Client: The target is a SWIM-type domain-containing protein from rosids: MESVASNSTSPDHRHRHRRFGLTQPVSDRIARALRHQLLLLHRSDSLFFVLGATANVYTVNLSSNPSCTCPDRVTPCKHILFVFMRVLGVSPDDKCLRRRTLRPCQLSRLLSTPTLPEAMAGATLRERFHQLFFPSKE

The starting nanobody, numbered sequentially along the chain, is: QVQLQESGGGLVQPGGSLRLSCAASGSIPGFILVGWYRQVPGKERELVATINSDGSTNFADSARGRFTISRGNAKNTVYLQMNNLKPEDTAVYYCWSQAGVRSLLPTWGQGTQVTVSS

The predicted pose of the binder on its target:
């Protein structure tokens, strides 16, 4: 399910002295979040479990400072952007995609937004993740 | 491989307080994301509270205003302080963590029982 993560692609360009006077790095990450085969496995309130393109599972926590367990050091990463746009339906033009933090009202509204079905993994895969995520002994 | 151990559960009267602890052992890059879940028999586990590495927190509606979550400094411990407990808070509480950047599955503790009863 998740043991072969060697092909994880990271937009880690920090040491190449890239000078970003524009939103170019976020624009690139937005494009990847729209194109890549990312799927939602499960949602628990503010936690979103995202199946990445390399079959790893990354957890996005939609807090006032959204975070992700992926190795990408640039935030928001493509997994956070996937949650905003494809799971919660936020427009690619929305300014919240370019901010590091969310205001309390924005956060509350996003957390109350229903999951778009198109972002969800198939039922079989969601059931398998649920069985692995929740131990059968309780 | 990370192991999580909860402690602090018990029997308490309505209106009382309990403090749950979640301690991590084994080789840990640190708690990046920690959550507390609870489970009532016959139901699925539900999220109660989360804390990120930067200290920001979220709470389920049922816990907001009554519970707080905090991290111990470098001791790899997370606490859930539960105040003004109600009978509907009775459940097994599980610590959960997606520890490390290369963890493929979350790590669960074994659970600690909280019973709120007169």
């Amino acid at each position: 399910m998740e043991s072969v993560a060697s092909n994880s692609t990271s937009p880690d360009h920090r040491h190449r002295h890239r000078r970003f006077g524009l939103t170019q790095p976020v624009s690139d990450r937005i494009a990847r979040a729209l194109r890549h085969q990312l799927l939602l496995l499960h949602r628990s309130d503010s936690l979103f479990f995202v199946l990445g393109a390399t079959a790893n599972v990354y957890t996005v926590n939609l807090s006032s400072n959204p975070s992700c367990t992926c190795p990408d050091r640039v935030t928001p990463c493509k997994h956070i952007l996937f949650v905003f746009m494809r799971v919660l339906g936020v427009s690619p033009d929305d300014k919240c995609l370019r901010r590091r933090t969310l205001r309390p009202c924005q956060l509350s509204r996003l957390l109350s937004t229903p999951t778009l079905p198109e972002a969800m993994a198939g039922a079989t895969l969601r059931e398998r993740f649920h069985q692995l995520f929740f131990p059968s002994k309780e | 491989q990370v192991q999580l151990q909860e402690s602090g559960g018990g029997l308490v009267q309505p209106g009382g307080s309990l403090r749950l602890s979640c301690a991590a052992s084994g080789s840990i890059p640190g708690f990046i994301l920690v959550g507390w879940y609870r489970q009532v028999p016959g139901k699925e586990r539900e999220l109660v509270a989360t804390i990120n590495s930067d200290g920001s927190t979220n709470f389920a509606d049922s816990a907001r205003g009554r519970f707080t979550i905090s991290r111990g400094n470098a001791k790899n411990t997370v606490y859930l302080q539960m105040n003004n407990l109600k009978p509907e808070d009775t459940a097994v509480y599980y610590c959960w963590s997606q520890a490390g950047v290369r963890s493929l599955l979350p790590t669960w503790g074994q659970g600690t029982q909280v019973t709120v009863s007169s």

Consultant: All structures here are modelled, so every effect on binding is a prediction rather than a measurement.

Client: What do S56N and V101M do to the starting nanobody?

Consultant: Predicted binding is weaker. S56 in CDR2 hydrogen-bonds to target S63, while V101 in CDR3 only grazes target T69. Both replacements are larger and may fit poorly, but the variant has no reliable pose to show this. The starting design stays as the template.

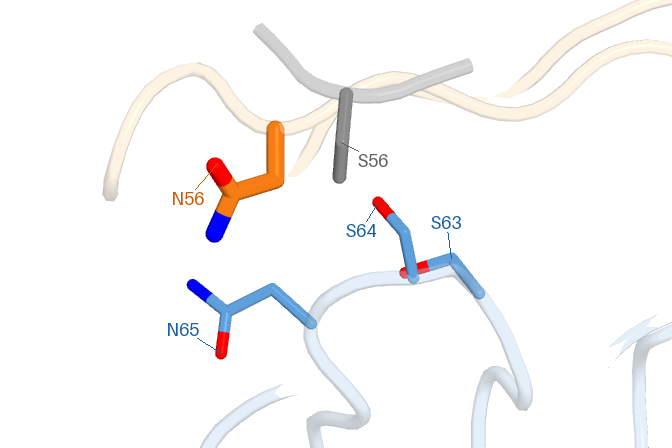
S56N is shown beside target S63, S64 and N65, with the old side chain gray, the new one orange and target residues blue. The close-ups each come from a single predicted structure, whose polar contacts are dashed; the discussion ignores those that don't recur across predictions.

Client: What about W96F with Q98N, both in CDR3?

Consultant: Predicted affinity falls sharply, and the variant cannot be placed with confidence. In the template, W96 rests against target L47, F49 and F133, and Q98 hydrogen-bonds to target T59 and packs against T69. A smaller ring may underfill that hydrophobic patch, and a shorter amide may not reach T59.

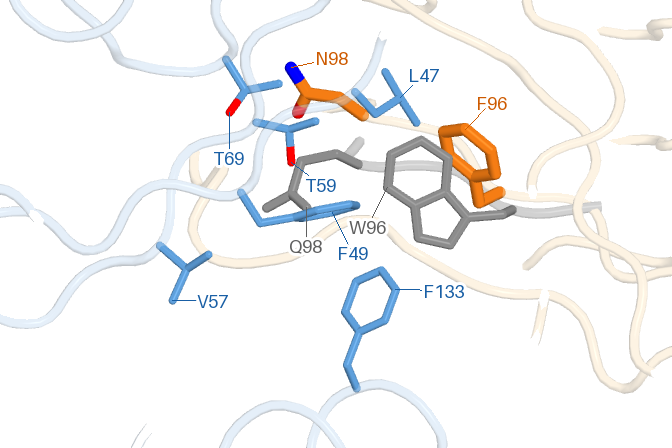
W96F and Q98N are shown with target L47, F49, T59, T69 and F133.

Client: And I32V in CDR1 with P106A in CDR3?

Consultant: The modelled interface improves, and this becomes the template. Neither residue at 32 touches the target consistently, and alanine gives up the proline's packing on target F133. Binder Q98 gains a hydrogen bond to the backbone of target V57 but leaves T69, and binder L104 leaves target N56. These exchanges don't clearly explain the gain.

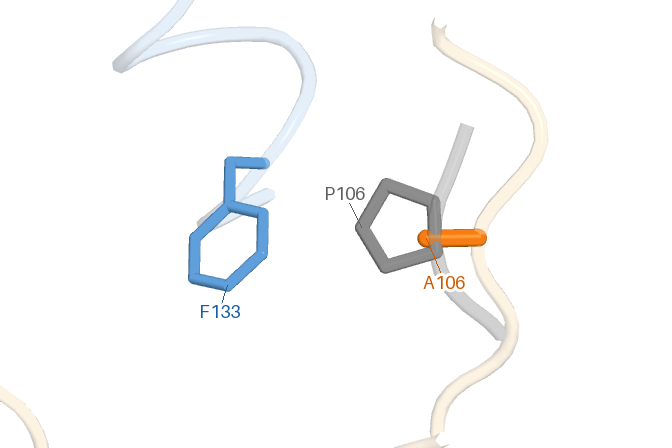
P106A is shown next to target F133.

Client: How do T50L and T57I in CDR2 fare?

Consultant: They are predicted to destabilize the complex greatly, leaving no dependable pose. T50 packs against target L47 and hydrogen-bonds to N61, whereas T57 merely brushes target S63. Leucine adds bulk and lacks the hydroxyl, so I suspect position 50, though the mutations aren't separated.

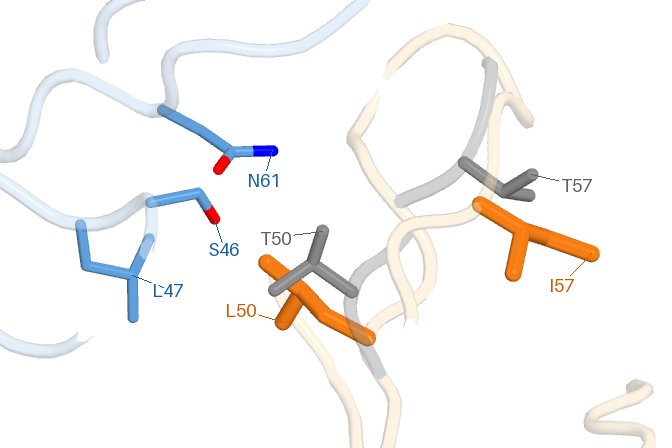
T50L and T57I are shown with target S46, L47 and N61.

Client: Suppose the variant has G30N, G100R and S103N?

Consultant: Predicted binding is essentially unchanged, so the template stands. Position 30 in CDR1 makes no lasting contact either way. In CDR3, the arginine just reaches target T69 and C70, position 103 loses its faint touch on target V57, and Q98 loses its bond to that residue's backbone. Small gains and losses may cancel.

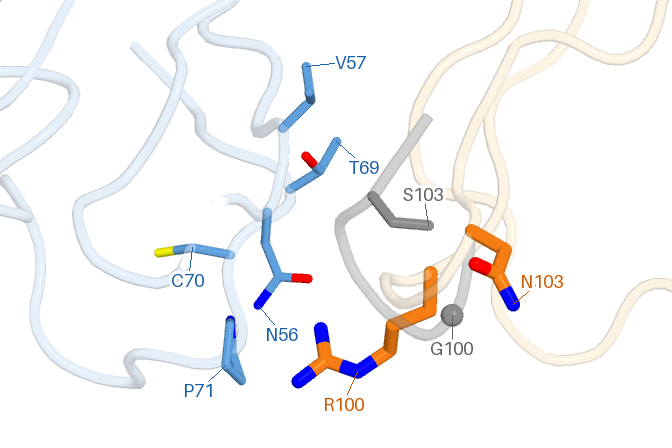
G100R and S103N are shown with target N56, V57, T69, C70 and P71.

Client: What happens with T50L, N52S and S56D together?

Consultant: The modelled interaction gets much weaker, and the pose is uncertain. Template N52 hydrogen-bonds to target N61, S63, S67 and the backbone of N65, while S56 lies against N65. Serine probably cannot span that polar network, aspartate brings a charge beside it, and leucine again removes the hydroxyl at 50.

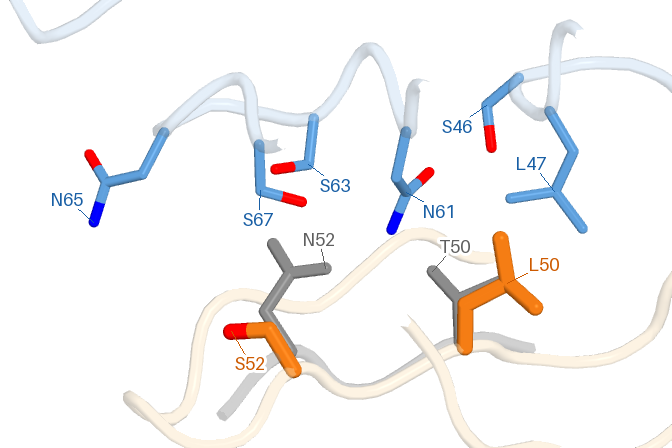
N52S and T50L, laid onto the template's pose, are shown with target L47, N61, S63, N65 and S67.

Client: How about L33P and T57V?

Consultant: Predicted affinity falls. L33 in CDR1 packs against target L47, T59, N61 and T69, but proline only skims them. Valine at 57 keeps the same marginal contact with target S63, so the lost packing at 33 is the likelier cause.

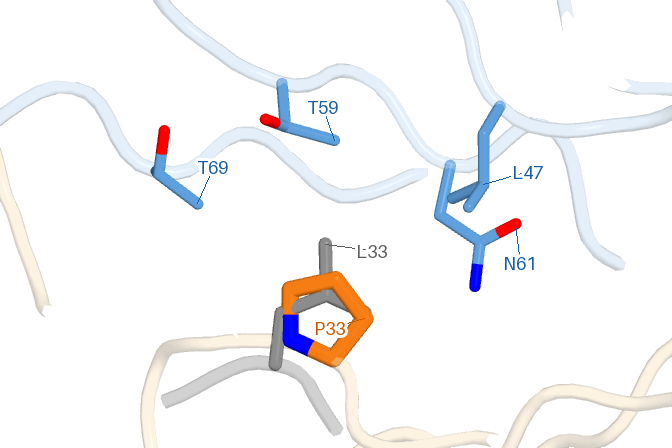
L33P is shown with target L47, T59, N61 and T69.

Client: What comes of L33E, S56N and S103F?

Consultant: The modelled interface deteriorates badly, with no trustworthy placement. Glutamate would put a charge where L33 covers target L47 and its neighbors, which is probably costly. The other mutations enlarge S56, which lies on target N65, and S103, which grazes target V57, so they may contribute too.

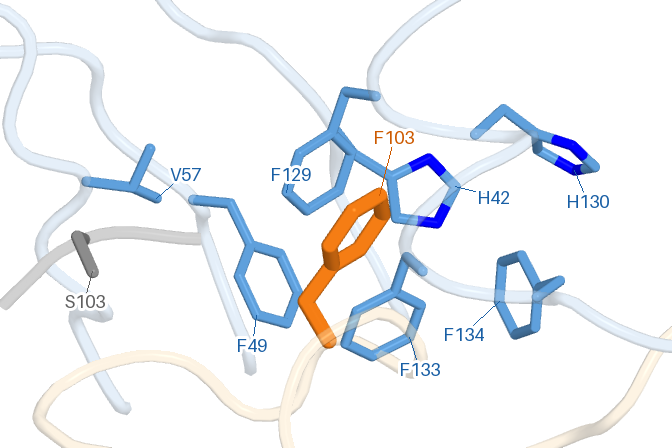
S103F, laid onto the template's pose, is shown with target residues including F49, V57, F129 and F133.

Client: And T50Q paired with R102G?

Consultant: Predicted binding is far weaker, and the new contacts can't be read reliably. Glutamine can hydrogen-bond, but may be too long for the spot T50 occupies by target L47 and N61. R102 in CDR3 hardly touches target N56, although glycine there could loosen the loop.

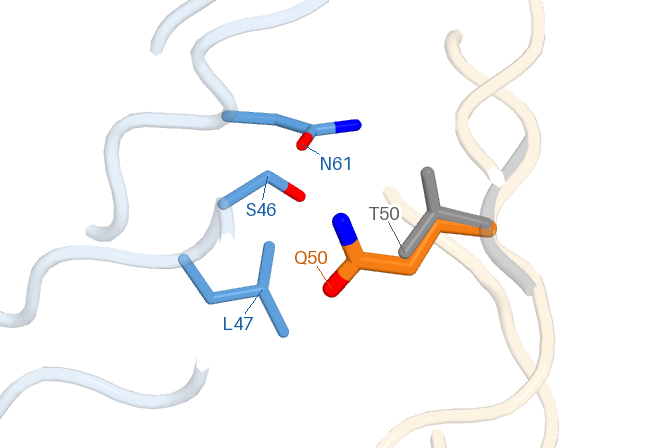
T50Q, laid onto the template's pose, is shown with target S46, L47 and N61.

Client: What does the combination of T50G, N58G and R102K give?

Consultant: A steep fall in predicted affinity, with no well-defined pose. The glycines remove the side chains that bond to target N61, from position 50, and target S46, from 58, along with their packing on L47 and S63. That seems more important than exchanging one positive residue for another at 102.

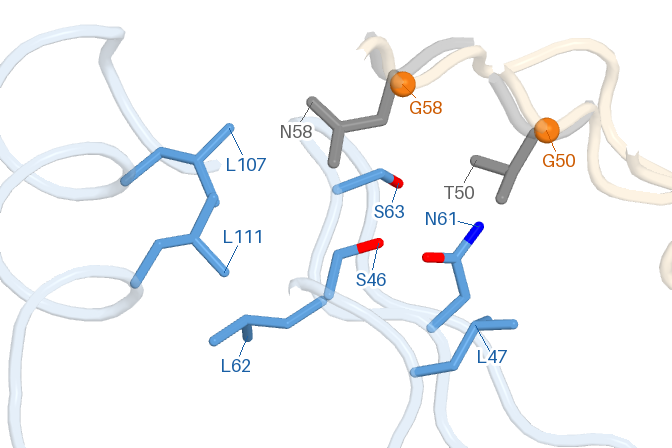
T50G and N58G, laid onto the template's pose, are shown with target S46, L47, N61, L62 and S63.

Client: What is the effect of W96Y with S103K?

Consultant: The pair is predicted to destabilize the complex severely, and the binder's position is unresolved. Like phenylalanine, tyrosine may cover target L47, F49 and F133 less well than tryptophan, and it adds a hydroxyl to a greasy patch. A long, charged lysine near target V57 could also matter.

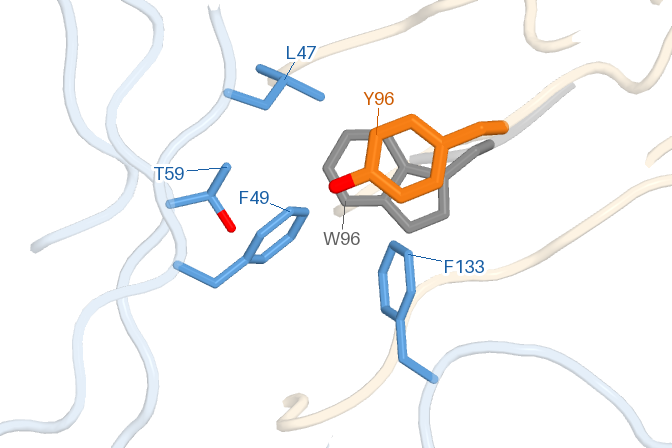
W96Y is shown with target L47, F49, T59 and F133.

Client: How does N52Y with S103P turn out?

Consultant: The modelled interaction gets far weaker, again without a credible pose. A bulky ring is unlikely to reproduce the compact bonding of N52 to target N61, S63, N65 and S67. Proline at 103 also restricts the CDR3 backbone near target V57, so either mutation could be responsible.

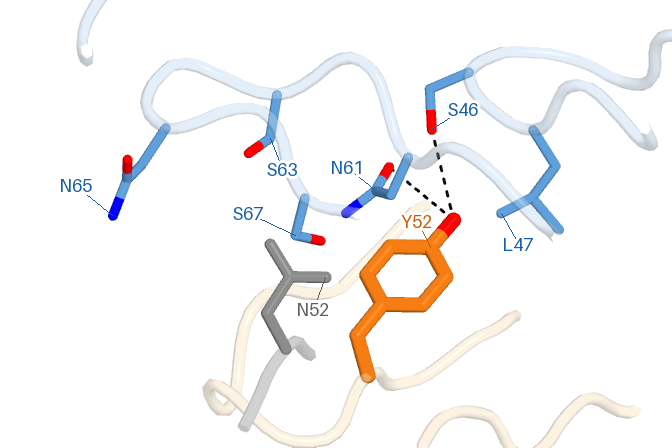
N52Y is shown with target residues including N61, S63, N65 and S67.

Client: What about S56G, N58T and G100R?

Consultant: Predicted affinity rises, and all three mutations enter the template. T58 keeps the bond to target S46 and the packing on S63, and now packs against S46 too. R100 lies on target T69 and bonds to the backbone of C70, despite the like charge of target R73 nearby. These gains apparently outweigh losing the contact between 56 and target N65, and the Q98 bond to target V57. G100R also appeared in a neutral variant, so it can't take sole credit.

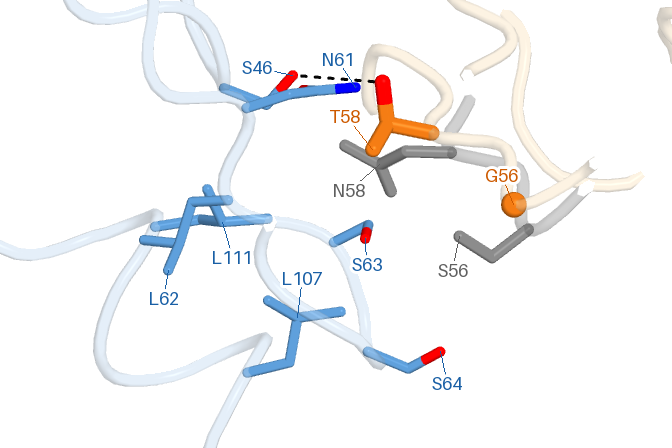
N58T and S56G are shown with target S46, N61, L62, S63 and S64.

Client: And L33I, G56S, V101G and A106P on that template?

Consultant: The modelled interface improves, and the whole set is carried forward. I33 packs against target L47 as well as the T59 and N61 that leucine touches in this template. The restored S56 bonds to target S63, and the restored P106 packs on target F133, as alanine had come to do. Where V101 only grazed target Y58 and T69, G101 makes a backbone-to-backbone hydrogen bond with T69, perhaps because glycine lets the loop approach closely. Binder V32 also settles against T69.

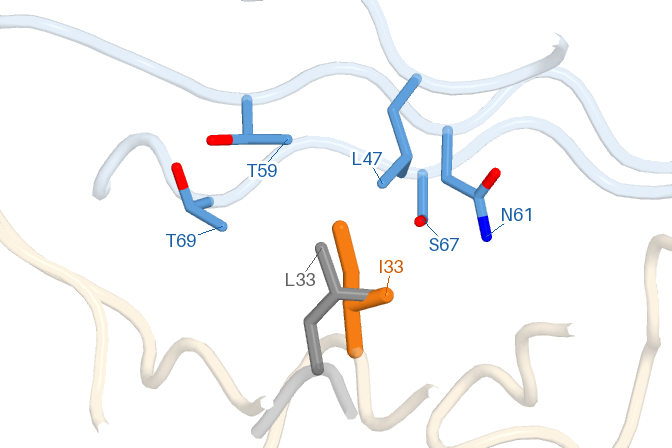
L33I is shown with target L47, T59, N61, S67 and T69.

Client: What do T57Q and A99G change?

Consultant: Predicted binding stays about level, and the template is kept. Before and after, position 57 has only a glancing contact with target S63, as does 99 in CDR3 with target T69. Binder R100 loses a bond to the backbone of target C68, with little apparent cost.

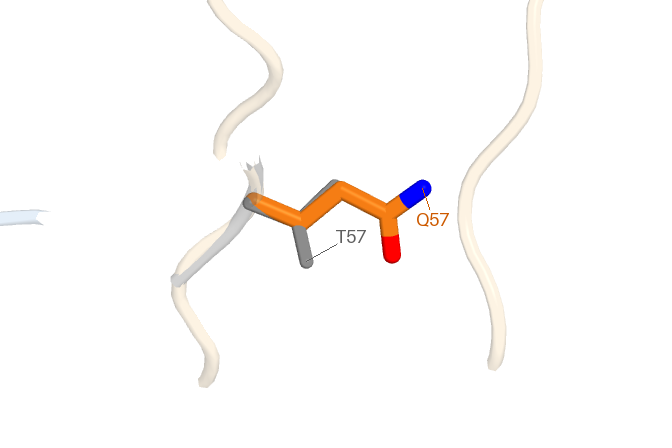
T57Q is shown, with no target residue close enough to be drawn.

Client: How about G30N with L104K?

Consultant: The modelled interaction gets stronger, making this the template. N30 has no consistent contact, and K104 in CDR3 trades leucine's packing on target V57 for a light touch on F133. Its neighbor S103 now packs against target N56 and hydrogen-bonds to the V57 backbone, including through its own backbone. Binder L47, W96 and Q98 lose packing on target D45, F133 and T69, respectively. The benefit may come from the loop resettling rather than from any bond the lysine makes.

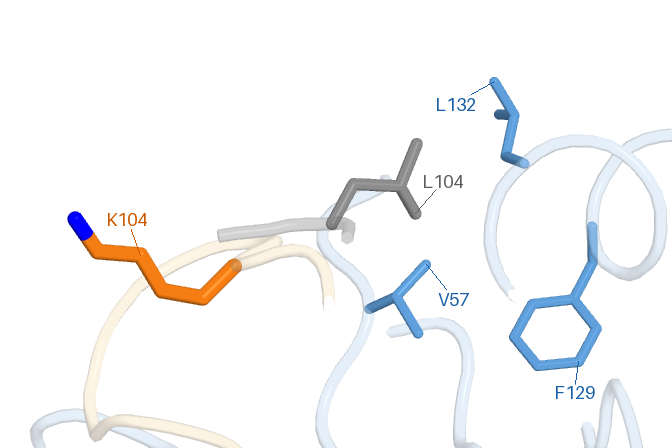
L104K is shown with target V57, F129 and L132.

Client: What happens with I33T, T57L, R100V and G101R?

Consultant: Predicted affinity drops a long way, and no pose is convincing. Threonine offers less hydrophobic surface than I33 to target L47, T59 and N61. Valine cannot reproduce the side-chain bonding of R100, which reaches the backbones of target C68 and C70, and arginine at 101 may disturb the backbone pairing with T69. Position 57 is peripheral and probably matters least.

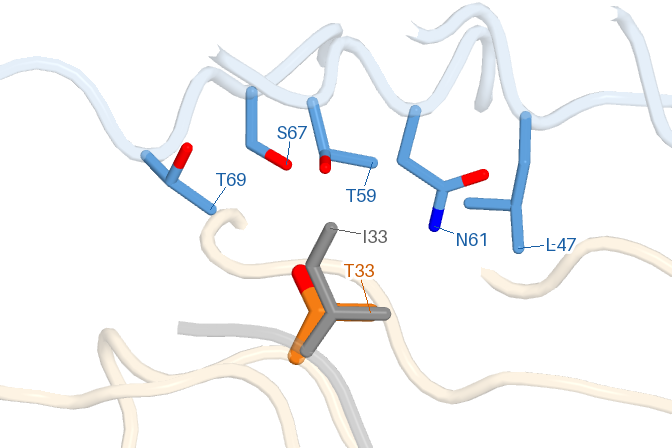
I33T, laid onto the template's pose, is shown with target L47, T59, N61, S67 and T69.

Client: Which design comes out best overall?

Consultant: The template that gained G30N and L104K. It differs from the start by G30N, I32V, L33I, N58T, G100R, V101G and L104K. Its predicted binding is much stronger than the start's, and its interface is modelled with confidence.

Its sequence is: QVQLQESGGGLVQPGGSLRLSCAASGSIPNFVIVGWYRQVPGKERELVATINSDGSTTFADSARGRFTISRGNAKNTVYLQMNNLKPEDTAVYYCWSQARGRSKLPTWGQGTQVTVSS

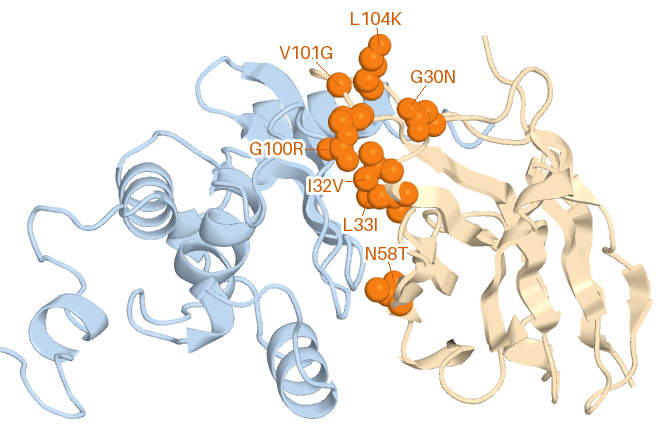
The final complex is shown with the target pale blue, the binder pale orange and the side chains that differ from the start as orange spheres.

Client: So what does this target want from a binder?

Consultant: The predictions favor hydrophobic cover around target L47 and F49, from tryptophan at binder 96 and isoleucine at 33. Binder L105, P106 and framework W108 cover the target's L132 to P135 stretch, and framework Y37 bonds to target S44.

In CDR2, they favor compact polar side chains: T50, N52, D54 and S56 bonding to the target between N61 and S67, and T58 bonding to S46. In CDR3, they favor Q98 reaching target T59, R100 reaching the backbones of C68 and C70, glycine at 101 pairing with T69, and serine at 103 against N56 and V57.

They argue against replacing T50, N52 or W96, putting proline or polar residues at 33, or enlarging 56 or 101, while 30 and 57 appear more tolerant. Every variant combines mutations, so these preferences for individual positions remain inferences.